# Antibody Fv variants against a MerR HTH family regulatory protein

The target was a MerR HTH family regulatory protein from Pyrinomonas.

Target sequence: MTTTAFVRLTDFDLDEPLAIEEVAEATGAHERLLHRLVQSGLLEAIWNEAGKPMLTTRTMLRFRRMQRLHRDLGVNFAGAAVILDLLDRIEQMRRELDNLHEKF

Starting Fv, numbered sequentially along each chain: VH: QVQLVQSGAEVRKPGASVTVSCKTSGYTFTDFGIVWVRQAPGQGLEWMGVINLGRGNTYFAQKFKGRVTLTRDTSTSTVFMELSSLRSDDTAIYYCARDDDGGDDSLGNGTLDFWGQGTLVTVSS VL: DIVMTQSPLSLPVTPGEAASISCRSSQSVVDMNNMTLLDWYLQKPGQSPQLLIYLASIRDTGVPHRFSGSGSGTEFTLKISRVEAEDVGVYYCMQSVSPPTFGQGTKVEIK

Structure prediction before any mutation:
């Protein structure tokens, strides 16, 4: 079985930077879409020493969630980003409520 | 492979109409728009209008509004540009180009990433 | 409509020499999403135009690195670091913030 490389641990590093073309290949999105999402602020990029935009694995996974919302609900990517932000805010508020209940 | 193949050269008299077709292949027809650009002899490029191929809505430069009609046939992946009330200054090469807007992407007008070979339309009396 | 003004309109170059083409817009070409909707196209002799640069500075796939775009707001530059014979043709900038418009073109030719 050649899948002993399965124990490779790079999949656990959510801060690992990936090039735009790598994210495009992994997600099936076109590079131009990813560049537009970065320039418009809908995806967060970091820049390497050569000034090339990079996406972390965490940002790529967020983009995969945006793709699912786009495909499954028919929202555009701006709408998908808003939905994800609202979901994150709801979860934050739920945890804050849970913490207050534990106090009492 | 993305390809845009246009119909052949046309000759018309002033006052007539002409239709140029643009057959696409190598991608999902409804995911992009098609833009028409013309180029008079020895002149620069002039943007004419766009058709969104999913919804079928159109938008035209003011100069061409009322004279240009863009239509589509999804079953043959073909776009048609009709220019009416032709004048001698409509003599030009007409290009179709794919609008890389993603169809349902709300991020502004798209870039023209693939172009047809061009169609010469000559208007002379 | 946004007027795009290119300079120079004619640019003879020696092979291996750098070339620089300017494009100025009558209004900002940055849209409401903070995207700079400025493209560069090359039309080689007898050919259809082809995309070189989008978003002012991003090279399209397969475009040689000797091509670079820069600028912001209303002023943009396309540079060719070492002109090759295959780079001959007419270069156009295009904005797509509102009704898209092209610049007049810059003819790059050898010598």
């Amino acid at each position: 079985m050649t899948t002993t490389a399965f124990v490779r641990l790079t999949d656990f590093d959510l801060d690992e930077p990936l090039a735009i073309e790598e994210v495009a290949e992994a997600t099936g999105a076109h590079e131009r879409l990813l560049h537009r999402l970065v320039q418009s602020g809908l995806l967060e990029a970091i820049w390497n020493e050569a000034g090339k935009p990079m996406l972390t694995t965490r940002t790529m996974l967020r983009f995969r969630r945006m793709q699912r919302l786009h495909r499954d609900l028919g929202v555009n990517f701006a709408g998908a980003a808003v939905i994800l932000d609202l979901l994150d805010r709801i979860e934050q508020m739920r945890r804050e409520l849970d913490n207050l209940h534990e106090k009492f | 492979q993305v390809q845009l193949v246009q119909s052949g050269a046309e000759v018309r008299k002033p006052g007539a109409s002409v239709t140029v077709s643009c057959k696409t292949s190598g991608y999902t027809f409804t995911d992009f728009g098609i833009v028409w650009v013309r180029q008079a002899p020895g002149q620069g490029l002039e943007w004419m209008g766009v058709i969104n191929l999913g919804r079928g809505n159109t938008y035209f430069a003011q100069k061409f509004k009322g004279r240009v009609t863009l239509t589509r046939d999804t079953s043959t992946s073909t776009v048609f540009m009709e220019l009416s009330s032709l004048r001698s200054d409509d003599t030009a090469i007409y290009y179709c180009a794919r609008d890389d807007d993603g169809g349902d992407d709300s991020l502004g007008n798209g870039t023209l990433d693939f172009w047809g070979q061009g169609t010469l339309v000559t208007v002379s009396s | 409509d946004i007027v795009m003004t290119q300079s120079p309109l004619s640019l003879p170059v020696t092979p291996g020499e750098a070339a620089s083409i300017s494009c100025r817009s009558s209004q900002s070409v940055v849209d409401m999403n903070n995207m700079t909707l400025l493209d560069w196209y090359l039309q080689k002799p007898g050919q259809s135009p082809q995309l070189l640069i989008y978003l002012a500075s991003i090279r399209d796939t397969g475009v040689p690195h000797r091509f670079s775009g820069s600028g912001s707001g209303t002023e943009f530059t396309l540079k060719i670091s070492r002109v090759e014979a295959e780079d001959v043709g007419v270069y156009y900038c295009m904005q797509s913030v509102s009704p898209p418009t092209f610049g007049q073109g810059t003819k790059v030719e050898i010598k």

All structures and binding effects described here were computed, not measured.

## VH aspartate 100 to glycine and VL asparagine 33 to glycine

VH Asp100, in CDR-H3, lay against target Arg32 and formed salt bridges with it and Arg36. VL Asn33, in CDR-L1, grazed target Gln39 and Ser40. With both mutated to glycine, predicted affinity decreased, and the complex could not be placed reliably. Losing the salt bridges was a plausible cause, although the mutations were not separated.

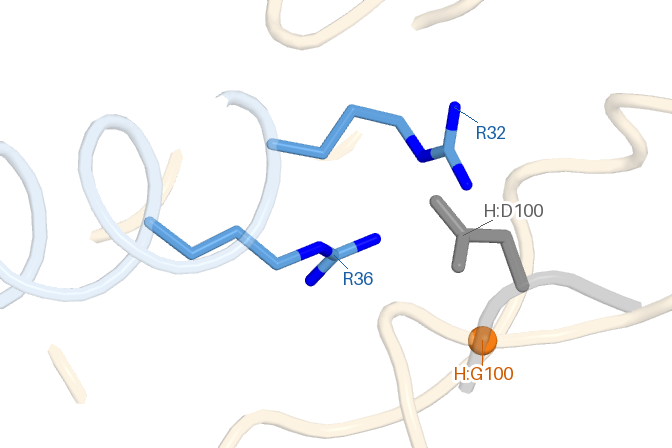
VH aspartate 100 to glycine beside target Arg32 and Arg36, with the old side chain gray, the new one orange and target residues blue. Dashes in these pictures mark polar contacts in a single prediction; the discussion ignores those that don't recur across predictions.

## VH aspartate 100 to glutamate

This mutation kept the charge that paired with target Arg32 and Arg36 but lengthened the side chain by a methylene. The variant was less likely to bind, by the model, and its orientation was uncertain. Charge alone was apparently insufficient, and the carboxylate's reach probably mattered too.

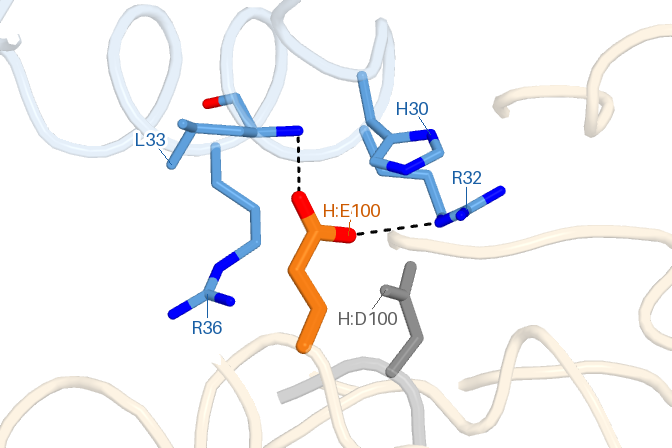
VH aspartate 100 to glutamate, with target His30, Arg32, Leu33 and Arg36.

## VL leucine 55 to lysine

VL Leu55, in CDR-L2, rested against target His35, Arg36 and Gln39. Lysine was expected to reduce affinity sharply. No dependable binding mode emerged, but the mutation probably spoiled a close nonpolar fit while bringing positive charge near target Arg36.

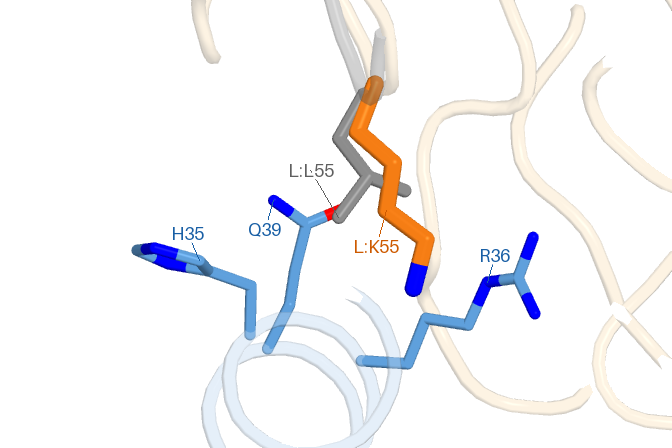
VL leucine 55 to lysine, overlaid on the earlier pose, with target His35, Arg36 and Gln39.

## VH leucine 107 to isoleucine

VH Leu107, in CDR-H3, packed against target Arg36 and Leu37. Its isomer left predicted binding essentially unchanged, and leucine was retained. Isoleucine made no persistent target contact, suggesting that this particular packing was dispensable.

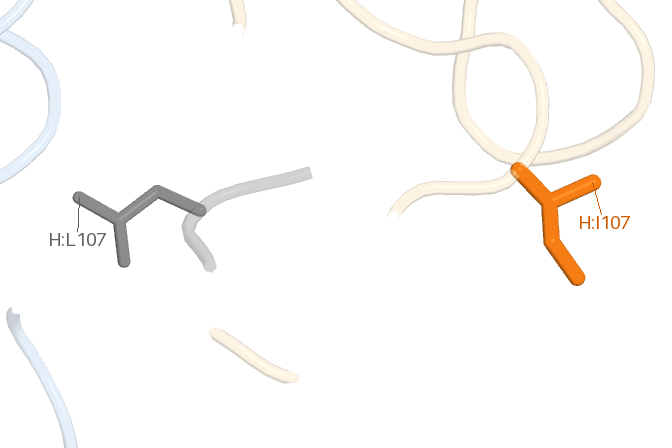
VH leucine 107 to isoleucine, with the old binder overlaid on the new pose and no target residue close enough to draw.

## VH aspartate 105 to glycine and VL threonine 36 to serine

VH Asp105 had no regular partner on the target, while VL Thr36 made a backbone hydrogen bond to target Gln39. Predicted binding was much weaker for the double variant, which lacked a well-defined pose. Serine could in principle keep a backbone bond, so the contacts offered no clear explanation.

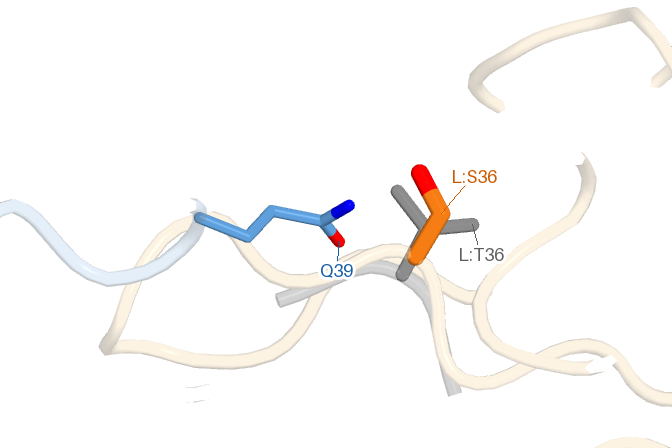
VL threonine 36 to serine, with target Gln39.

## VH arginine 98 to tryptophan and VL leucine 55 to isoleucine

VH Arg98 sat near the like charge of target Arg32, and VL Leu55 lay against target His35, Arg36 and Gln39. This variant was expected to be a far weaker binder and could not be docked with confidence. Any relief of repulsion may have been outweighed by tryptophan's bulk at the base of CDR-H3, or by a poor fit of the β-branched isoleucine.

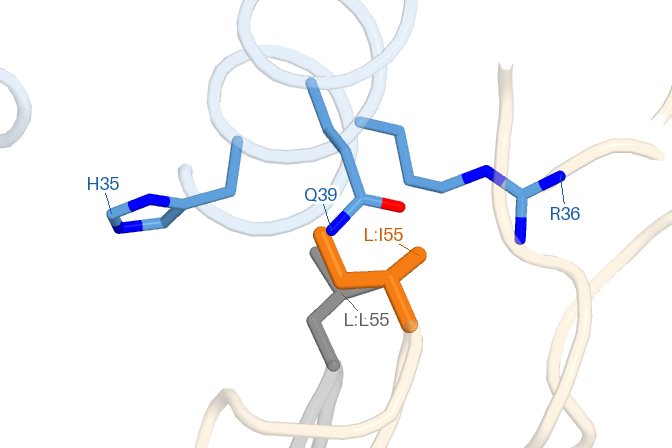
VL leucine 55 to isoleucine, with target His35, Arg36 and Gln39.

## VH asparagine 109 to glycine and VL asparagine 33 to lysine

Both asparagines were marginal contacts, VH Asn109 with target Arg36 and VL Asn33 with target Gln39 and Ser40. Predicted affinity increased, and the variant became the best design so far.

VL Lys33 remained peripheral, but VH Gly109 and VH Asp101 gained backbone hydrogen bonds to target Arg36. VH Asp105 also bonded to target Asn76, and VH Ser106 to the backbone of target Ala78. Glycine may have let CDR-H3 settle around the arginine, though neither mutation was tested alone.

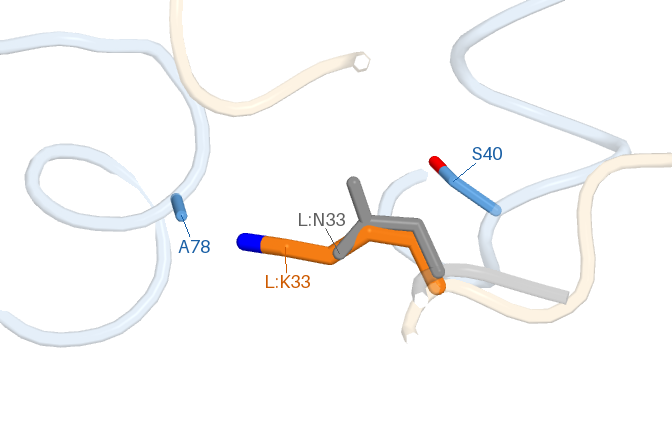
VL asparagine 33 to lysine, with target Ser40 and Ala78.

## VH glycine 109 to aspartate and VH aspartate 113 to histidine

VH Gly109 held target Arg36 through its backbone, and VH Asp113 packed against target Arg32 in a salt bridge. By the model, the variant was far less likely to bind than the best design so far, and its placement was unreliable. Histidine presumably forfeited the salt bridge, while aspartate may have strained the loop.

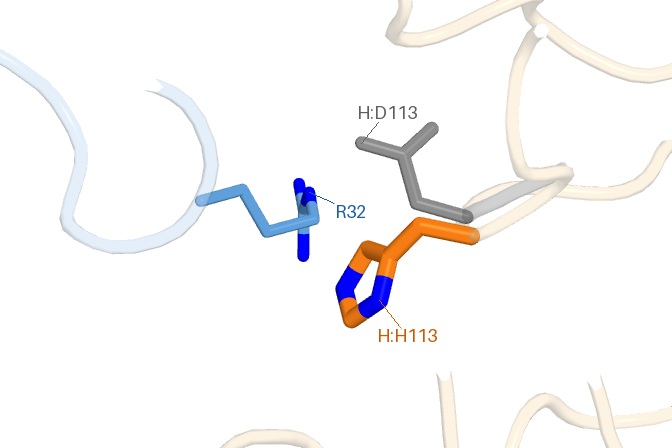
VH aspartate 113 to histidine, overlaid on the earlier pose, with target Arg32.

## VH aspartate 104 to valine

VH Asp104 lay against target Asn76 and Phe77, hydrogen bonding to His70 and the Phe77 backbone. Predicted affinity fell steeply with valine, and no trustworthy pose was found. Valine's side chain cannot accept hydrogen bonds, so the loop probably lost a polar anchor.

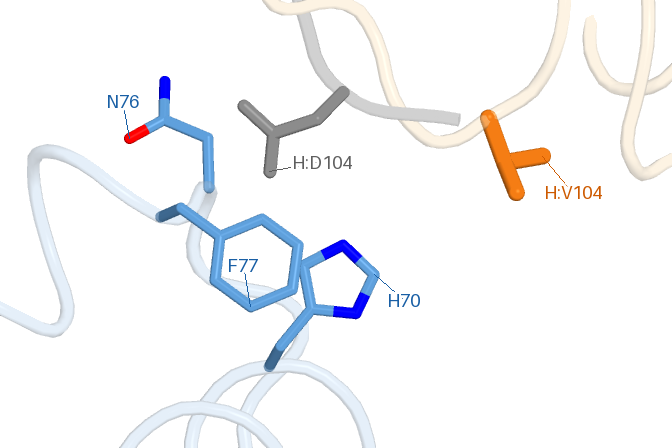
VH aspartate 104 to valine, overlaid on the earlier pose, with target His70, Asn76 and Phe77.

## VH leucine 107 to asparagine and VL asparagine 34 to aspartate

VH Leu107 touched target Arg36 and Leu37 and made a backbone hydrogen bond to Arg36. VL Asn34 only brushed target Gln39. Together the mutations were expected to reduce affinity greatly, and they left the binding mode unresolved. A polar amide may have suited the surface near target Leu37 poorly, but the new VL charge could also have been responsible.

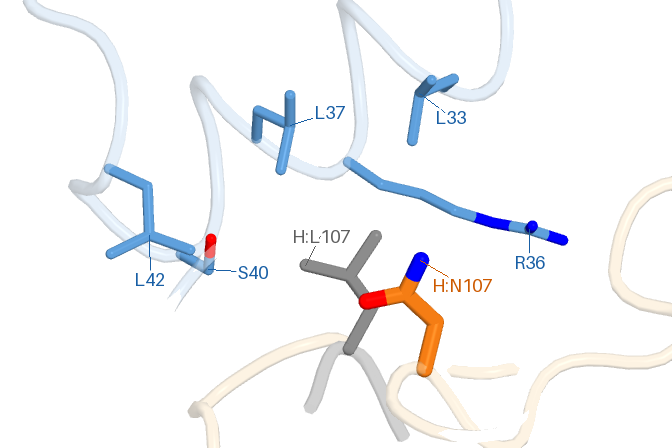
VH leucine 107 to asparagine, with target Leu33, Arg36, Leu37, Ser40 and Leu42.

## VH leucine 107 to isoleucine and VH glycine 109 to serine

Both original residues bonded to target Arg36 through their backbones, and the leucine also packed against Arg36 and Leu37. Predicted binding stayed about the same, so neither mutation was kept.

VH Ile107 preserved the leucine's contacts and reached target Leu33, while VH Ser109 hydrogen bonded to target Arg36. That arginine gained a salt bridge and a backbone bond from VH Asp100 but lost backbone bonds from VH Asp101 and VH Gly108. The exchanges apparently balanced.

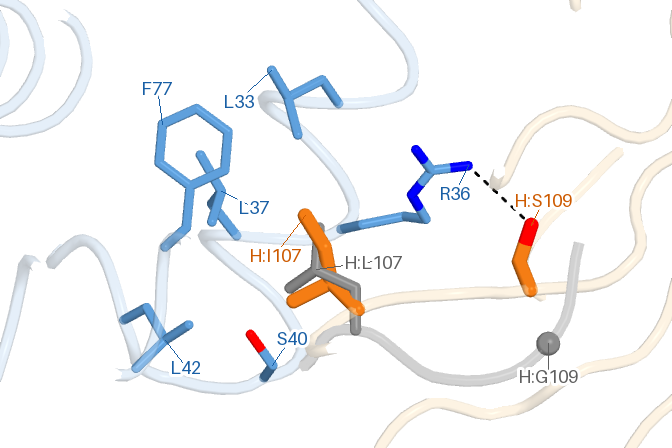
VH leucine 107 to isoleucine and glycine 109 to serine, with target Leu33, Arg36, Leu37, Ser40, Leu42 and Phe77.

## VL tyrosine 54 to methionine and VL isoleucine 58 to tyrosine

The framework residue VL Tyr54 lay against target Arg32 and His35, and VL Ile58, in CDR-L2, also touched His35. The variant was expected to be a much weaker binder, with no convincing pose. Removing one ring and adding another nearby probably disrupted the fit around the histidine.

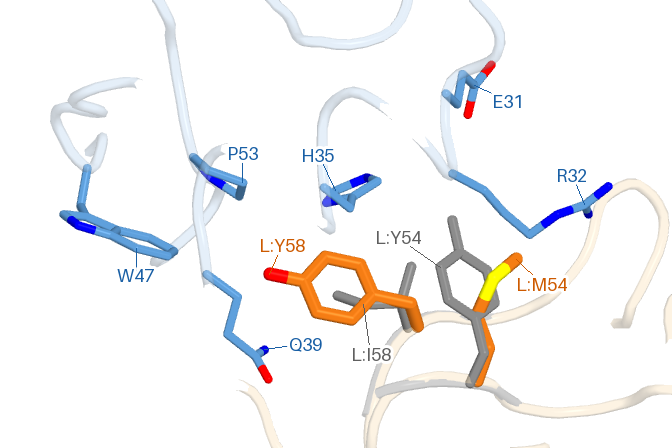
VL tyrosine 54 to methionine and isoleucine 58 to tyrosine, overlaid on the earlier pose, with target Glu31, Arg32, His35, Gln39, Trp47 and Pro53.

## VH aspartate 101 to asparagine

VH Asp101 made a backbone hydrogen bond to target Arg36. Its neutral counterpart had little effect on predicted affinity and was not adopted. VH Asn101 only skimmed the arginine, which lost its bond to VH Gly108 but gained one to VH Thr111. The charge at this position appeared unnecessary.

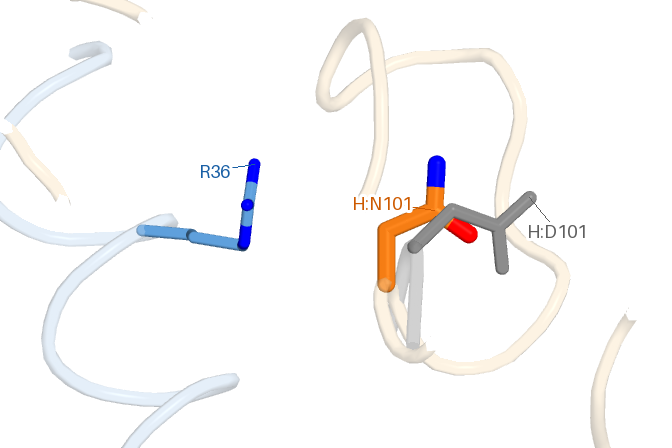
VH aspartate 101 to asparagine, with target Arg36.

## VL aspartate 31 to phenylalanine

VL Asp31, in CDR-L1, made no lasting contact with the target. With phenylalanine, predicted binding was stronger, and this became the best design so far.

The ring had no regular target partner either. However, VL Met32 now packed against target Ser40 and Leu42, and VL Lys33 against Ser40. Hydrogen bonds from VH Asp101, VH Asp104 and VH Asp105 to target Arg36, His70 and Asn76, respectively, were lost. The benefit was probably indirect, through a repositioned CDR-L1.

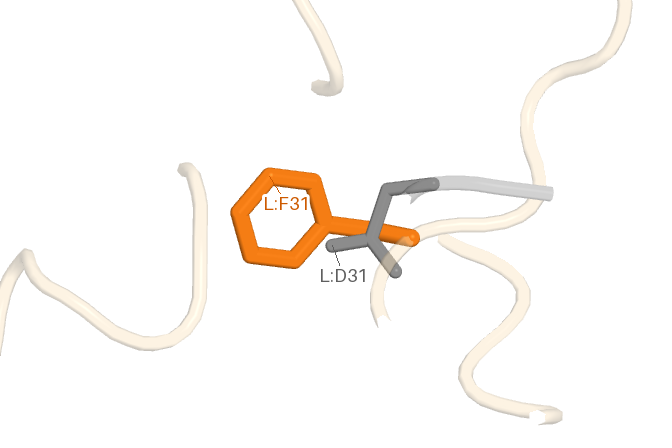
VL aspartate 31 to phenylalanine, with no target residue close enough to draw.

## VH aspartate 101 to asparagine and VH glycine 103 to aspartate

VH Asp101 now only grazed target Arg36, and VH Gly103 made a backbone hydrogen bond to target His70. The variant was about as likely to bind, by the model, and was set aside.

VH Asn101 made no consistent contact, while VH Asp103 bonded to target His70. New contacts joined VH Asp100 to target Arg36, VH Asp104 to His70 and VH Asp105 to Asn76. The loss of backbone bonds from VH Leu107 and VH Gly108 to target Arg36 may have offset them.

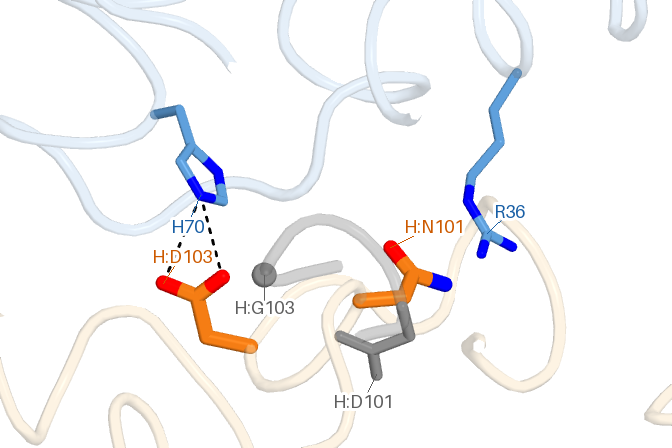
VH glycine 103 to aspartate and aspartate 101 to asparagine, with target Arg36 and His70.

## VH aspartate 99 to asparagine and VH aspartate 101 to asparagine

VH Asp99 had no stable target contact, and VH Asp101 lightly touched target Arg36. Neutralizing both was expected to enhance affinity, and the pair was carried forward.

The contacts were unchanged and did not explain the gain. Less repulsion within the acidic CDR-H3 was one possibility. The earlier neutral results with VH Asn101 hinted at a role for VH Asn99, but that mutation was never tested alone.

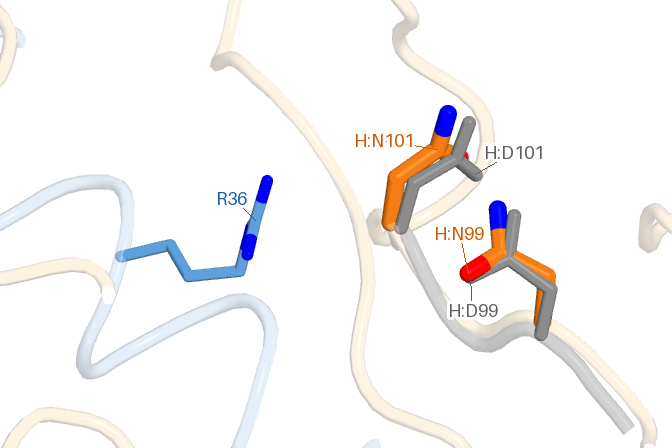
VH aspartates 99 and 101 to asparagine, with target Arg36.

## VH aspartate 100 to tryptophan and VH leucine 107 to isoleucine

VH Asp100 packed against target Arg32 in a salt bridge, and VH Leu107 made a backbone hydrogen bond to target Arg36. Predicted affinity dropped far below that of the best design so far.

VH Trp100 lay against target His30, Arg32 and Leu33 without the salt bridge. VH Ile107 kept the backbone bond and added packing on target Arg36, and VH Thr111 replaced VH Gly108 as a bonding partner of that arginine. Packing of VH Thr111 on target Arg32 and VL Lys33 on target Ser40 disappeared. Because isoleucine had been tolerated earlier, tryptophan was the likelier cause.

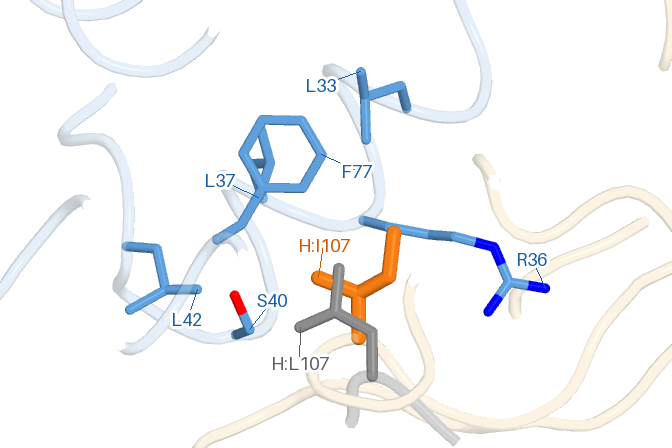
VH leucine 107 to isoleucine, with target Leu33, Arg36, Leu37, Ser40, Leu42 and Phe77.

## The best design and what the predictions favored

The best design overall carried VH Asn99, Asn101 and Gly109, and VL Phe31 and Lys33. Its interface was modeled with confidence, and it was expected to be a far stronger binder than the starting Fv.

Final sequence: VH: QVQLVQSGAEVRKPGASVTVSCKTSGYTFTDFGIVWVRQAPGQGLEWMGVINLGRGNTYFAQKFKGRVTLTRDTSTSTVFMELSSLRSDDTAIYYCARNDNGGDDSLGGGTLDFWGQGTLVTVSS VL: DIVMTQSPLSLPVTPGEAASISCRSSQSVVFMKNMTLLDWYLQKPGQSPQLLIYLASIRDTGVPHRFSGSGSGTEFTLKISRVEAEDVGVYYCMQSVSPPTFGQGTKVEIK

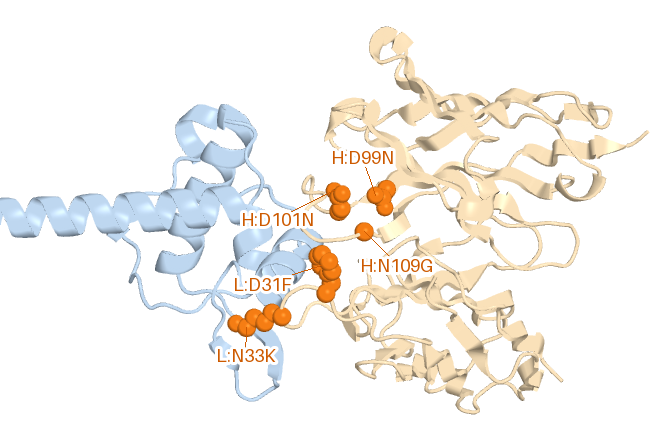
The final complex, with the target pale blue, the binder pale orange and side chains that differ from the start as orange spheres.

The predictions favored carboxylates around target Arg32, supplied by VH Asp100, VH Asp113 and VL Asp60. Target Arg36 was held by the backbone of VH residues 107 to 109, where leucine or isoleucine at 107 and glycine or serine at 109 were accommodated. Target Asn76 and Phe77 called for a small hydrogen-bond acceptor, VH Asp104.

Around target His35, the model preferred the aromatic VL Tyr54 with the aliphatic VL Leu55 and Ile58. VL residues 32 to 36 covered target Gln39 and Ser40 through packing and backbone bonds, apparently helped by phenylalanine at VL 31. Neutral amides suited VH 99 and 101 as a pair.

The clearest changes to avoid, by these predictions, were lengthening VH Asp100, making VH 104 hydrophobic and placing a positive charge at VL 55. Paired mutations also argued, less directly, against removing the charge at VH 100 or 113 and against reshaping the VL surface around target His35.